Client: The target is histone deacetylase complex subunit SAP18, from Protostomia: MASGALESMIVEEKPEPEKPVDREKTCPLLLRVFCSTGRHHNVMEYSRGNVPANELQIYTWMDATLREITSLVKDVNPEAKRKGTYFDFALVFPDMRNAGYRMREIGTTCSGQKGADDGKTLSQCRFCIGDYMDISITPPKQAMPLRRNRRPY

The starting minibinder is: MSAEELLEVAPEQVIKMYEQIAGPRYNESNLLNIEVIVKWFIDKIEKMKDEKFEELLEKFKEIEEILESEDNDKEEIEDILDEMIESVEELQ

Folding the sequences together gives this model.
């Protein structure tokens, strides 16, 4: 099994307060990603034995950032590369009190722009192995249908 | 990876795999992730060629075989992992 889906480099912007992951000595984890245009999938699409279509599998580590995951999604979805494309990240996991699933938003990135959530790691997002990641990909206005109402009258 | 480095990470990872499969959050993704971990350890141990890990390697390969079968027996994997917890602690 190849683990070449994600390669990261240490970026020397700021030391993190958490201990860094030595990726050469740490087993990667499987991150299952489900993308949708302009919205998240309905949480009801996640159930025991069922997930949305078109799964993206990313092999990564707990120190992976939302910017890093964004880059991987863009590698397999060229239409997501357009500058100004927003990526809204959520985690999906079982609800401990019910038989259903819950969705929790964890941050947003944008193609071609730096943002406050870029450096959020999976660890900082409280990702647990087995969680699904749902990404709402919103292209810039020129590439989207005009069904979004920007002027409520 | 050295034998000492492997012994540092293996007990924690075996316990985490057990917790994934025996825990209340268990789902299909956990089996996929256990397969990733198992294949990772098999690769590291085989490249190390250290006879002290032969029993551990056999246990990982047993789990790999079960995971590659059509009818993944969760309870069988859980039992093997439970045995492995003691085995990895004894190697330290």
């Amino acid at each position: 099994m190849a683990s070449g889906a994600l390669e990261s480099m240490i970026v020397e912007e700021k030391p993190e307060p958490e201990k860094p992951v030595d990726r050469e000595k740490t087993c990667p984890l499987l991150l299952r990603v489900f993308c949708s245009t302009g919205r998240h999938h309905n949480v009801m699409e996640y159930s025991r034995g069922n997930v949305p279509a078109n799964e993206l599998q990313i092999y990564t580590w707990m120190d992976a950032t939302l910017r890093e995951i964004t880059s991987l999604v863009k590698d397999v979805n060229p239409e997501a590369k357009r500058k100004g494309t927003y990526f809204d990240f959520a985690l999906v996991f079982p609800d401990m009190r019910n038989a259903g699933y819950r969705m929790r938003e964890i941050g947003t990135t944008c193609s071609g722009q730096k943002g406050a959530d870029d450096g959020k790691t999976l660890s900082q997002c409280r990702f647990c192995i087995g969680d699904y990641m749902d990404i709402s990909i919103t292209p810039p206005k020129q590439a989207m249908p005009l069904r979004r109402n920007r002027r409520p009258y | 990876m050295s034998a000492e480095e492997l012994l540092e990470v293996a007990p924690e990872q075996v316990i985490k795999m057990y917790e994934q499969i025996a825990g209340p959050r268990y789902n299909e993704s956990n089996l996929l992730n256990i397969e990733v971990i198992v294949k990772w350890f098999i690769d590291k141990i085989e490249k190390m060629k250290d006879e002290k890990f032969e029993e551990l390697l056999e246990k990982f390969k047993e789990i790999e075989e079960i995971l590659e079968s059509e009818d993944n027996d969760k309870e069988e994997i859980e039992d093997i992992l439970d045995e492995m917890i003691e085995s990895v602690e004894e190697l330290q």

Consultant: Every structure and binding outcome here is a computed prediction, not a measurement.

Client: The first mutant is E5L+P24Q+R25E+N27G. Binder E5 forms a salt bridge with target K25, and P24 touches target M96. Binder R25 meets target F93, C128 and D131, while N27 grazes target Y101, G130 and Y132. Does this weaken predicted binding?

Consultant: Yes, greatly, by prediction. Binder L5 keeps contact without the salt bridge, Q24 and G27 make no steady contact, and E25 turns to target R48. Reversing the charge that paired with target D131 probably contributes.

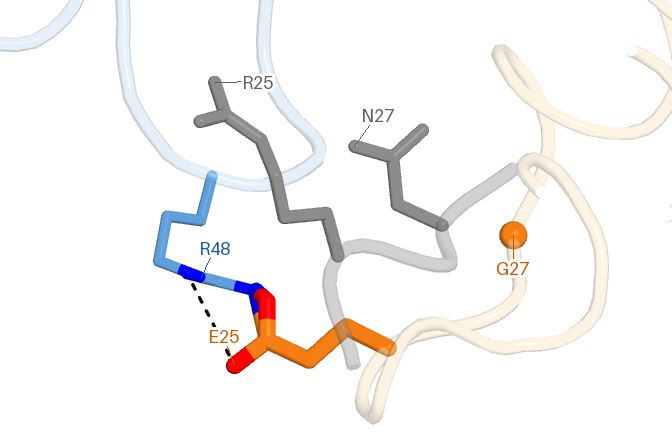
R25E and N27G near target R48, with the old binder laid onto the new pose; old side chains are gray, new ones orange and target residues blue. Each close-up shows one of several predicted models, with close polar atoms joined by dashes; the text counts only contacts that most of the models share.

Client: Next is Q13E+P24W. Binder Q13 has no steady partner, and P24 touches target M96. Does it outperform the running best?

Consultant: Yes, it is predicted to bind better and becomes the running best. Binder W24 rests against target P94 and M96, while E13 brushes target T26 and C27. The larger ring may cover more nonpolar surface, but either substitution could be responsible.

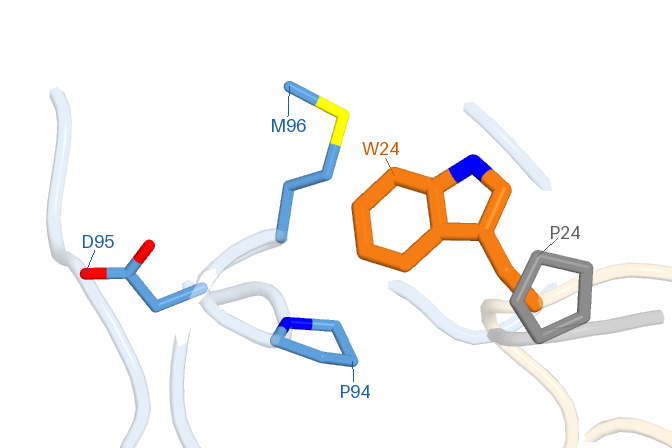
P24W beside target P94, D95 and M96.

Client: Does E5D+E13D+R25D+N27S reduce computed affinity? Binder E5 and R25 pair with target K25 and D131, E13 brushes target T26 and C27, and N27 hydrogen-bonds to target G130's backbone.

Consultant: Yes, predicted affinity falls sharply, and no reliable bound arrangement emerges. Placing an acid near target D131 and shortening the other side chains may both hurt.

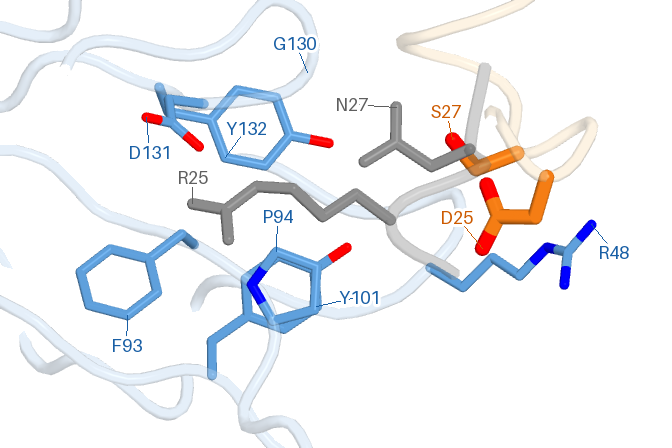
R25D and N27S laid onto the earlier pose, near target F93, G130 and D131.

Client: In R25H+Y26E+S29Q+N30Q, binder R25 pairs with target D131, and Y26 skims target R48. Binder S29 and N30 hydrogen-bond to target R32 and the I129 backbone, respectively. Is binding expected to be weaker?

Consultant: Yes, far weaker in the model. Binder Q29 still bonds to target R32, but Q30 loses its partner, and H25 and E26 only skim target R48. Histidine, shorter and mostly neutral, probably cannot replace arginine's salt bridge.

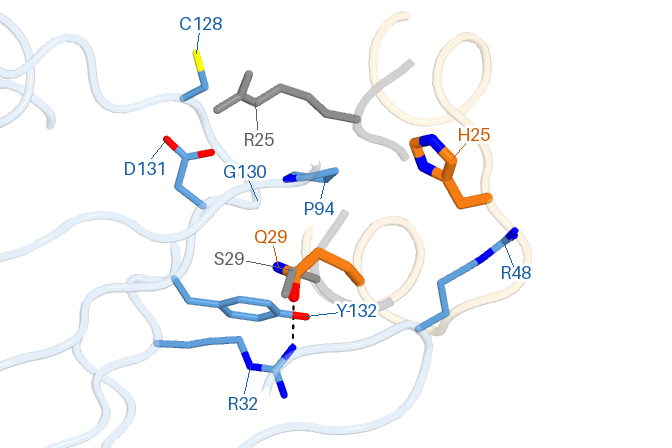
S29Q and R25H near target R32, R48 and D131.

Client: Take I15E+Q20M+S29N+D71E. Binder Q20 touches target I129, S29 meets target R32 and G130, and I15 and D71 lack steady contacts. Does it beat the running best?

Consultant: Yes, computed binding improves, and all four carry forward. Binder N29 keeps the bond to target R32, adds one to target G130's backbone and reaches target Y132. Binder M20 offers target I129 a greasier neighbor, while E15 and E71 make no steady contact. Positions 20 and 29 plausibly explain the gain, though neither is isolated.

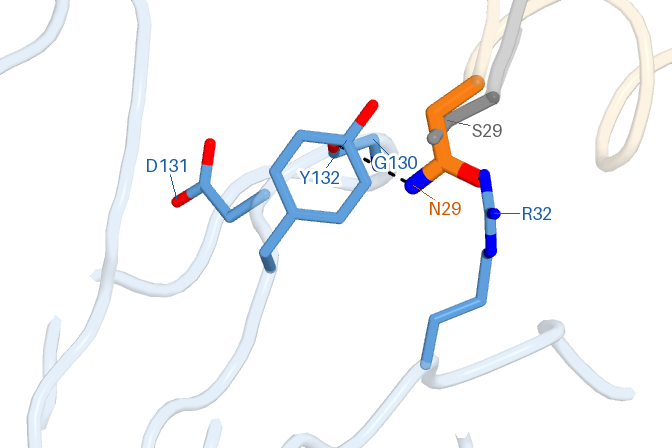
S29N among target R32, G130, D131 and Y132.

Client: Does N27T+L32Q+M48A+M84I lower the predicted affinity? Binder N27 meets target P94 and G130, L32 lies against target L30 and R32, and neither methionine has a steady target contact.

Consultant: No, it raises predicted affinity, giving a new running best. Binder Q32 keeps leucine's contacts and hydrogen-bonds to target R32, while E13 gains a bond to target C27's backbone. Those may outweigh binder T27 losing the bond to target G130. Binder A48 and I84 remain outside the interface.

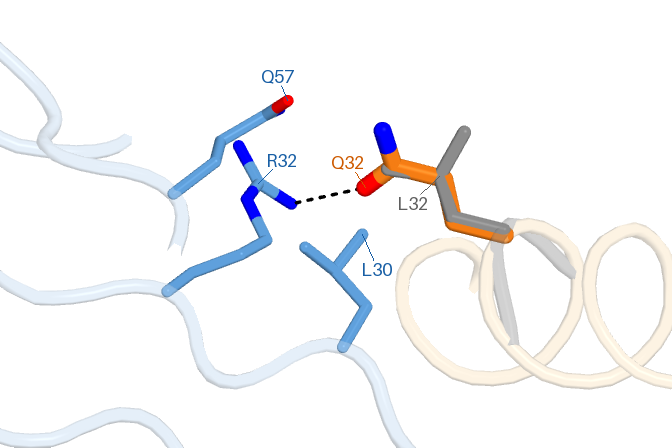
L32Q beside target L30, R32 and Q57.

Client: Now E13R+T27S+N29E+I37T. Binder E13 and I37 contact target C27, T27 grazes target P94 and Y101, and N29 bonds to target R32 and G130. Does modelled binding weaken?

Consultant: Yes, the predicted loss is large, with no dependable pose. Disturbing the contacts around target C27 and G130 together may be too much.

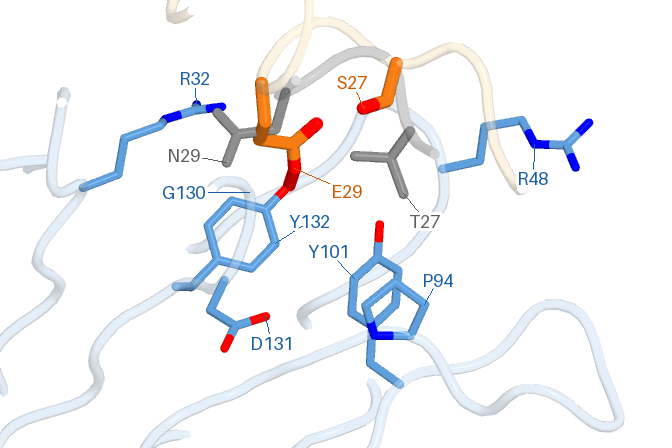
N29E and T27S near target R32, Y101, G130 and Y132.

Client: With M20E+Q32L, binder M20 starts against target I129, and Q32 against target L30 and R32. Is this mutant predicted to bind better than the running best?

Consultant: No, it is expected to do much worse. Binder E20 hardly reaches target I129, L32 retains only target L30, and N33 loses its bond to target L30's backbone. Leucine served at position 32 earlier, so I suspect the charge beside nonpolar I129 more.

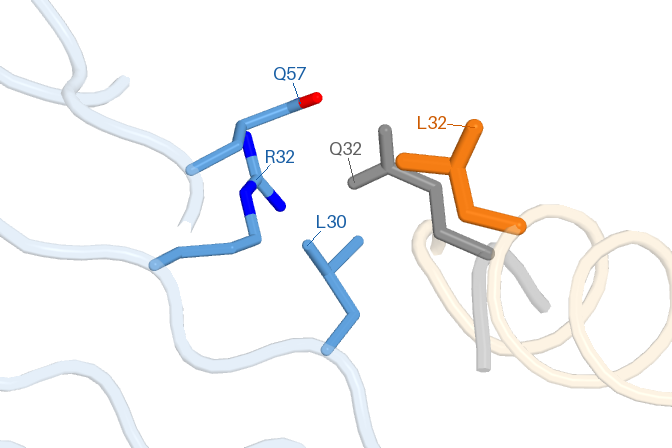
Q32L beside target L30, R32 and Q57.

Client: Is E5A+E13Q+Y26Q+Q32W expected to cost affinity? Binder E5, E13 and Q32 make polar links to target K25, C27 and R32, respectively; Y26 has no steady partner.

Consultant: Yes, predicted affinity drops steeply. Binder A5 loses contact, Q13 only brushes target C27, and Q26 grazes target Y101. Binder W32 lies against target L30 and R32 without the hydrogen bond. Extra contacts elsewhere apparently cannot make up for the lost polar links.

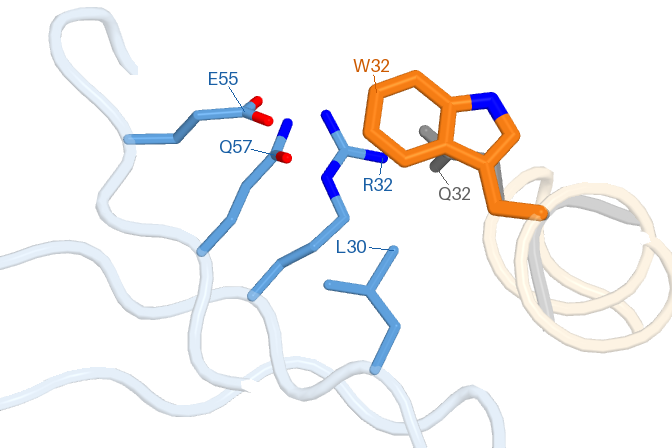
Q32W near target L30, R32, E55 and Q57.

Client: Consider E8S+V9S+K16R+I37N. Binder E8 and V9 skim target K25, K16 skims target T26 and C27, and I37 rests on target C27. Is computed binding impaired?

Consultant: Yes, severely, in the prediction. Binder S8 loses contact, yet S9 bonds to target K25's backbone, R16 reaches target I129, and N37 still meets target C27. The contacts don't explain the drop, though asparagine may suit that cysteine less than nonpolar isoleucine does.

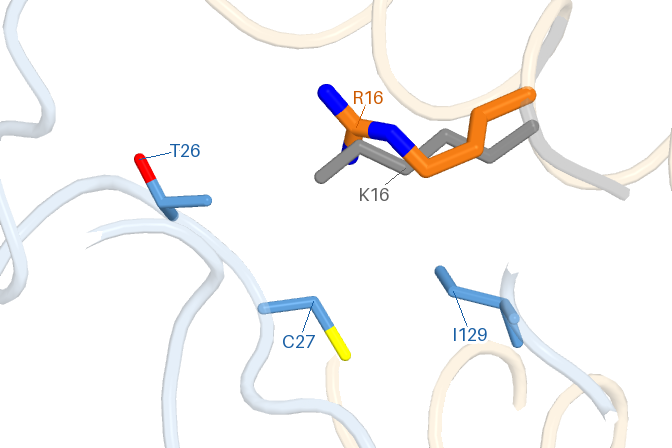
K16R near target T26, C27 and I129.

Client: What about R25I+T27A+N29W+W40Y? Binder R25 pairs with target D131, T27 grazes target P94 and Y101, N29 bonds to target R32 and G130, and W40 covers target T26 and C27. Does it outperform the running best?

Consultant: No, modelled binding is far poorer, and the pose is uncertain. Isoleucine cannot form the salt bridge, tryptophan cannot copy asparagine's bonding, and tyrosine offers a smaller ring. Any of these could matter.

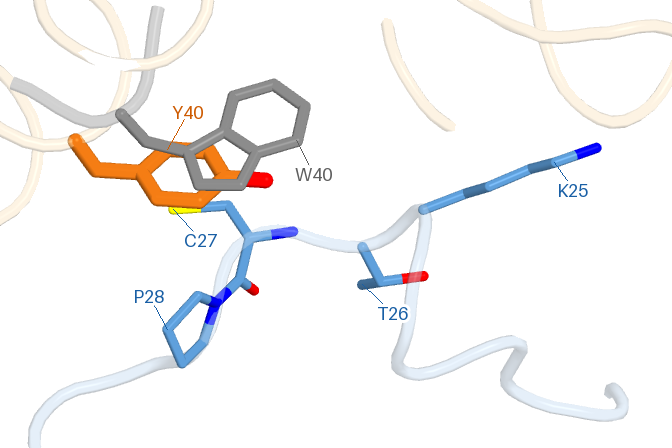
W40Y laid onto the earlier pose, near target K25, T26, C27 and P28.

Client: Does V9T+E13S+N29D+N33H reduce predicted affinity? Binder V9 skims target K25, while E13, N29 and N33 hydrogen-bond to the target backbone at C27, G130 and L30, respectively.

Consultant: Yes, computed affinity is much lower. Binder T9 changes little, S13 loses contact, and H33 touches target L30, I129 and G130. Binder D29 gains a salt bridge to target R32 and a bond to target Y132. All those backbone bonds vanish, however, which suggests they matter more than the new charge pair.

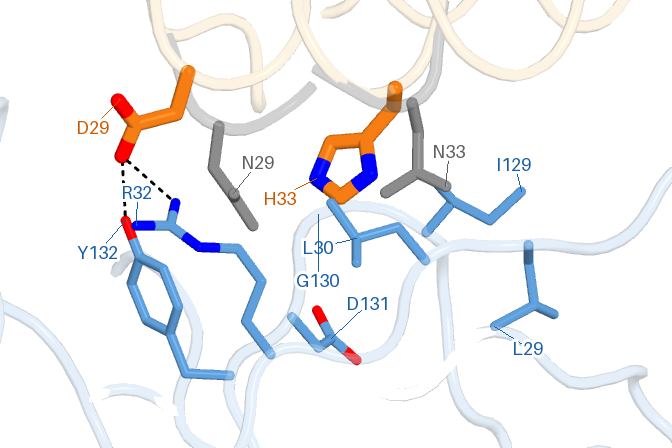
N33H and N29D near target L30, R32, G130 and Y132.

Client: In I34L+E70P, neither original binder residue steadily touches the target. Does this weaken modelled binding?

Consultant: Yes, it is predicted to. The replacements make no steady contact either, but binder E13 and Q32 lose their hydrogen bonds, and R25 slips off target C128. Altered helix packing or a stiffer loop might shift the interface indirectly.

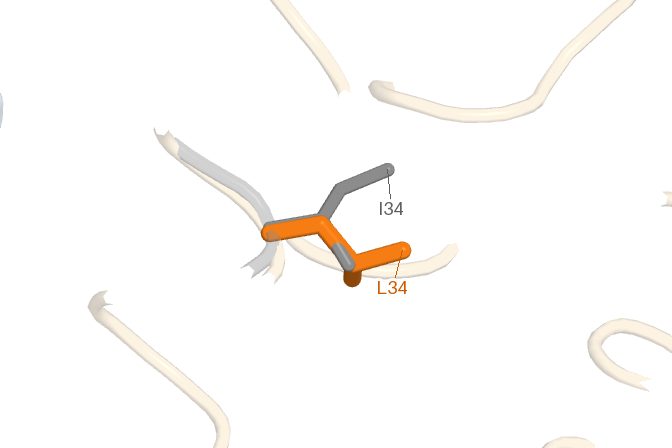
I34L, with no target residue close enough to draw.

Client: For E13H+N29H, binder E13 bonds to target C27's backbone, and N29 to target R32 and G130. Does it surpass the running best?

Consultant: No, it underperforms in the prediction. Binder H13 preserves glutamate's contacts, whereas H29 touches target R32, G130 and Y132 without hydrogen bonds. Binder R25 also loses its salt bridge. That points tentatively to position 29.

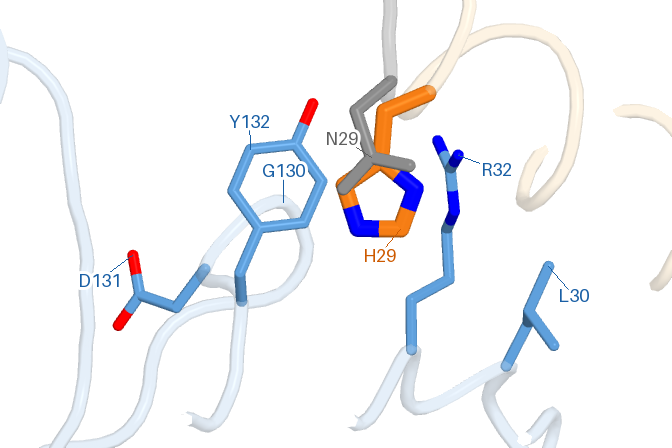
N29H near target R32, G130, D131 and Y132.

Client: Does E8D+Y26F+E28I+W40N lower the computed affinity? Binder E8 and E28 graze target K25 and G49, respectively, Y26 has no steady partner, and W40 covers target T26 and C27.

Consultant: Yes, expected affinity falls greatly, and no trustworthy pose remains. Replacing tryptophan's broad ring with a small amide is my main suspect, since the other positions make little contact.

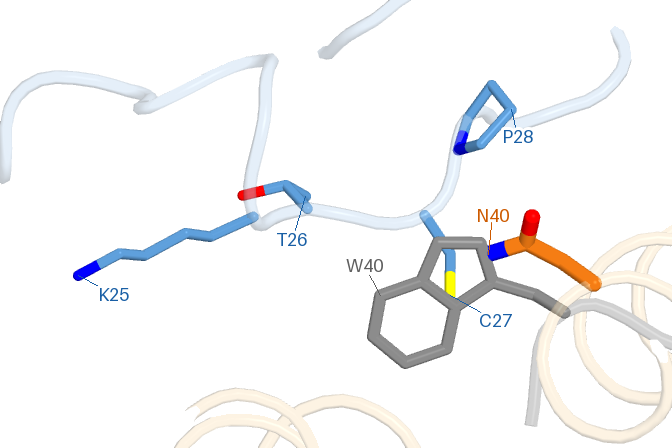
W40N near target K25, T26, C27 and P28.

Client: Next comes V9A+W24P. Binder V9 skims target K25, and W24 rests on target M96. Is binding expected to weaken?

Consultant: No, predicted binding looks about the same, and the running best stays. Binder A9 and P24 touch those partners lightly, and Q32 loses its bond to target R32. Both the tryptophan and that bond seem dispensable here, which cautions against crediting them for the earlier gains.

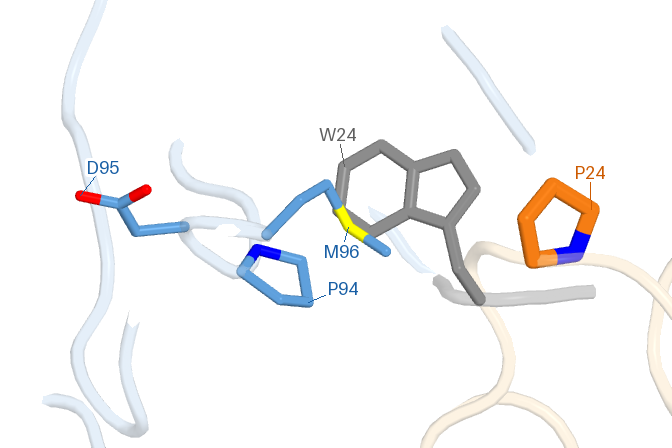
W24P beside target P94, D95 and M96.

Client: Does E13D+E28L outperform the running best? Binder E13 bonds to target C27's backbone, and E28 grazes target G49.

Consultant: No, it is predicted to bind far worse, with no convincing pose. Aspartate keeps the charge but may be too short to reach that backbone. Losing glutamate at binder position 28 could also matter, as both mutants lacking it have uncertain poses.

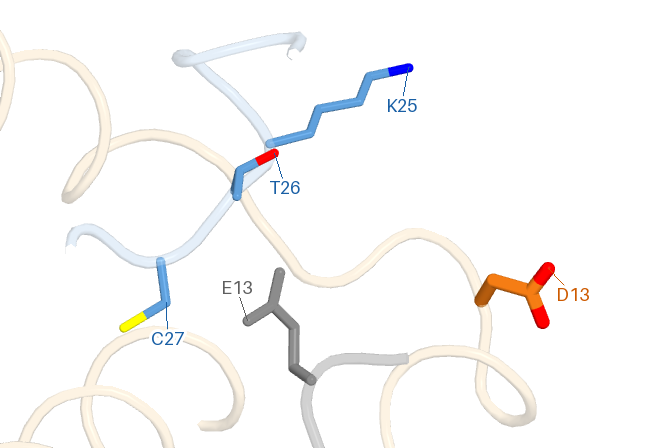
E13D laid onto the earlier pose, near target K25, T26 and C27.

Client: Does E13R+W24F+Y26R+Q32L reduce modelled affinity? Binder E13 bonds to target C27, W24 touches target M96, Y26 lacks a steady partner, and Q32 meets target L30 and R32.

Consultant: Yes, substantially, by prediction. Binder F24 and L32 keep their neighbors, though L32 cannot hydrogen-bond, and R26 gains a salt bridge to target D131. Binder R13 bonds to target K25's backbone instead of C27's, and binder E5 loses its snug contact with that lysine. Arginine may disturb this end of the interface.

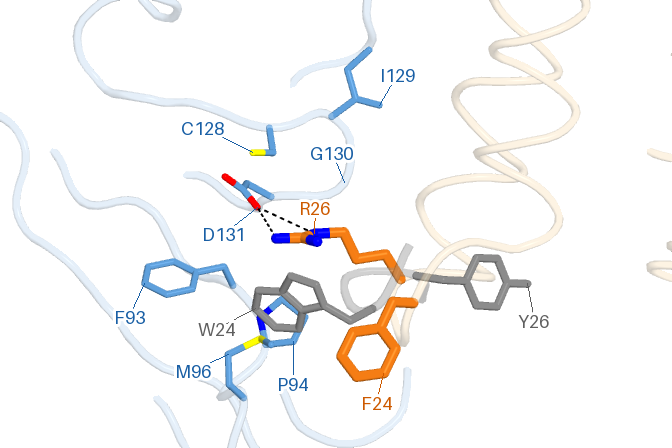
Y26R and W24F near target P94, M96, G130 and D131.

Client: Which design is best overall?

Consultant: The one combining Q13E+P24W, I15E+Q20M+S29N+D71E and N27T+L32Q+M48A+M84I. It is predicted to bind far better than the start, with a confidently modelled interface.

Its sequence is: MSAEELLEVAPEEVEKMYEMIAGWRYTENNLQNIEVIVKWFIDKIEKAKDEKFEELLEKFKEIEEILESEENDKEEIEDILDEIIESVEELQ

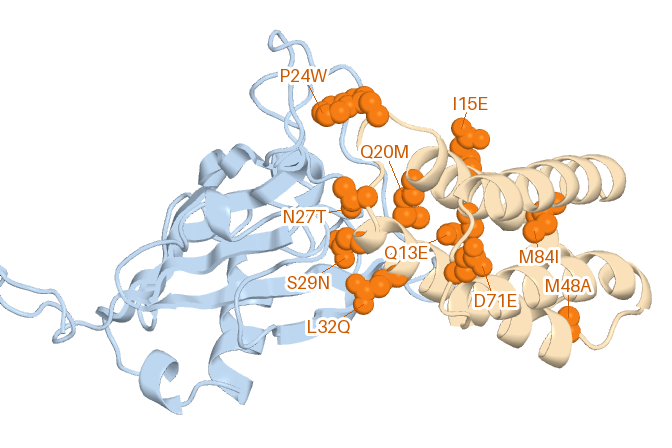
The whole final complex, with the target pale blue, the binder pale orange and side chains that differ from the start as orange spheres.

Client: What does this target want from a binder?

Consultant: The predictions favor side chains that hydrogen-bond to its backbone: glutamate at binder position 13 for target C27, and asparagines at 29 and 33 for target G130 and L30. Histidine can make the same bond at 13. They also favor charge pairs, binder R25 with target D131 and binder E5 with target K25.

Nonpolar contact comes from binder M20 against target I129, and from binder I37 and W40 around target C27. Binder Q32 suits the mixed surface of target L30 and R32, although its hydrogen bond looks optional, and position 24 accepts tryptophan or proline.

The predictions argue against replacing binder R25 or N29, shrinking W40, putting an acid at 20 or a polar residue at 37, and using short side chains or arginine at 13. New salt bridges do not rescue mutants that lose established contacts, and substitutions outside the interface can still hurt. Since every mutant combines substitutions, each preference remains an inference.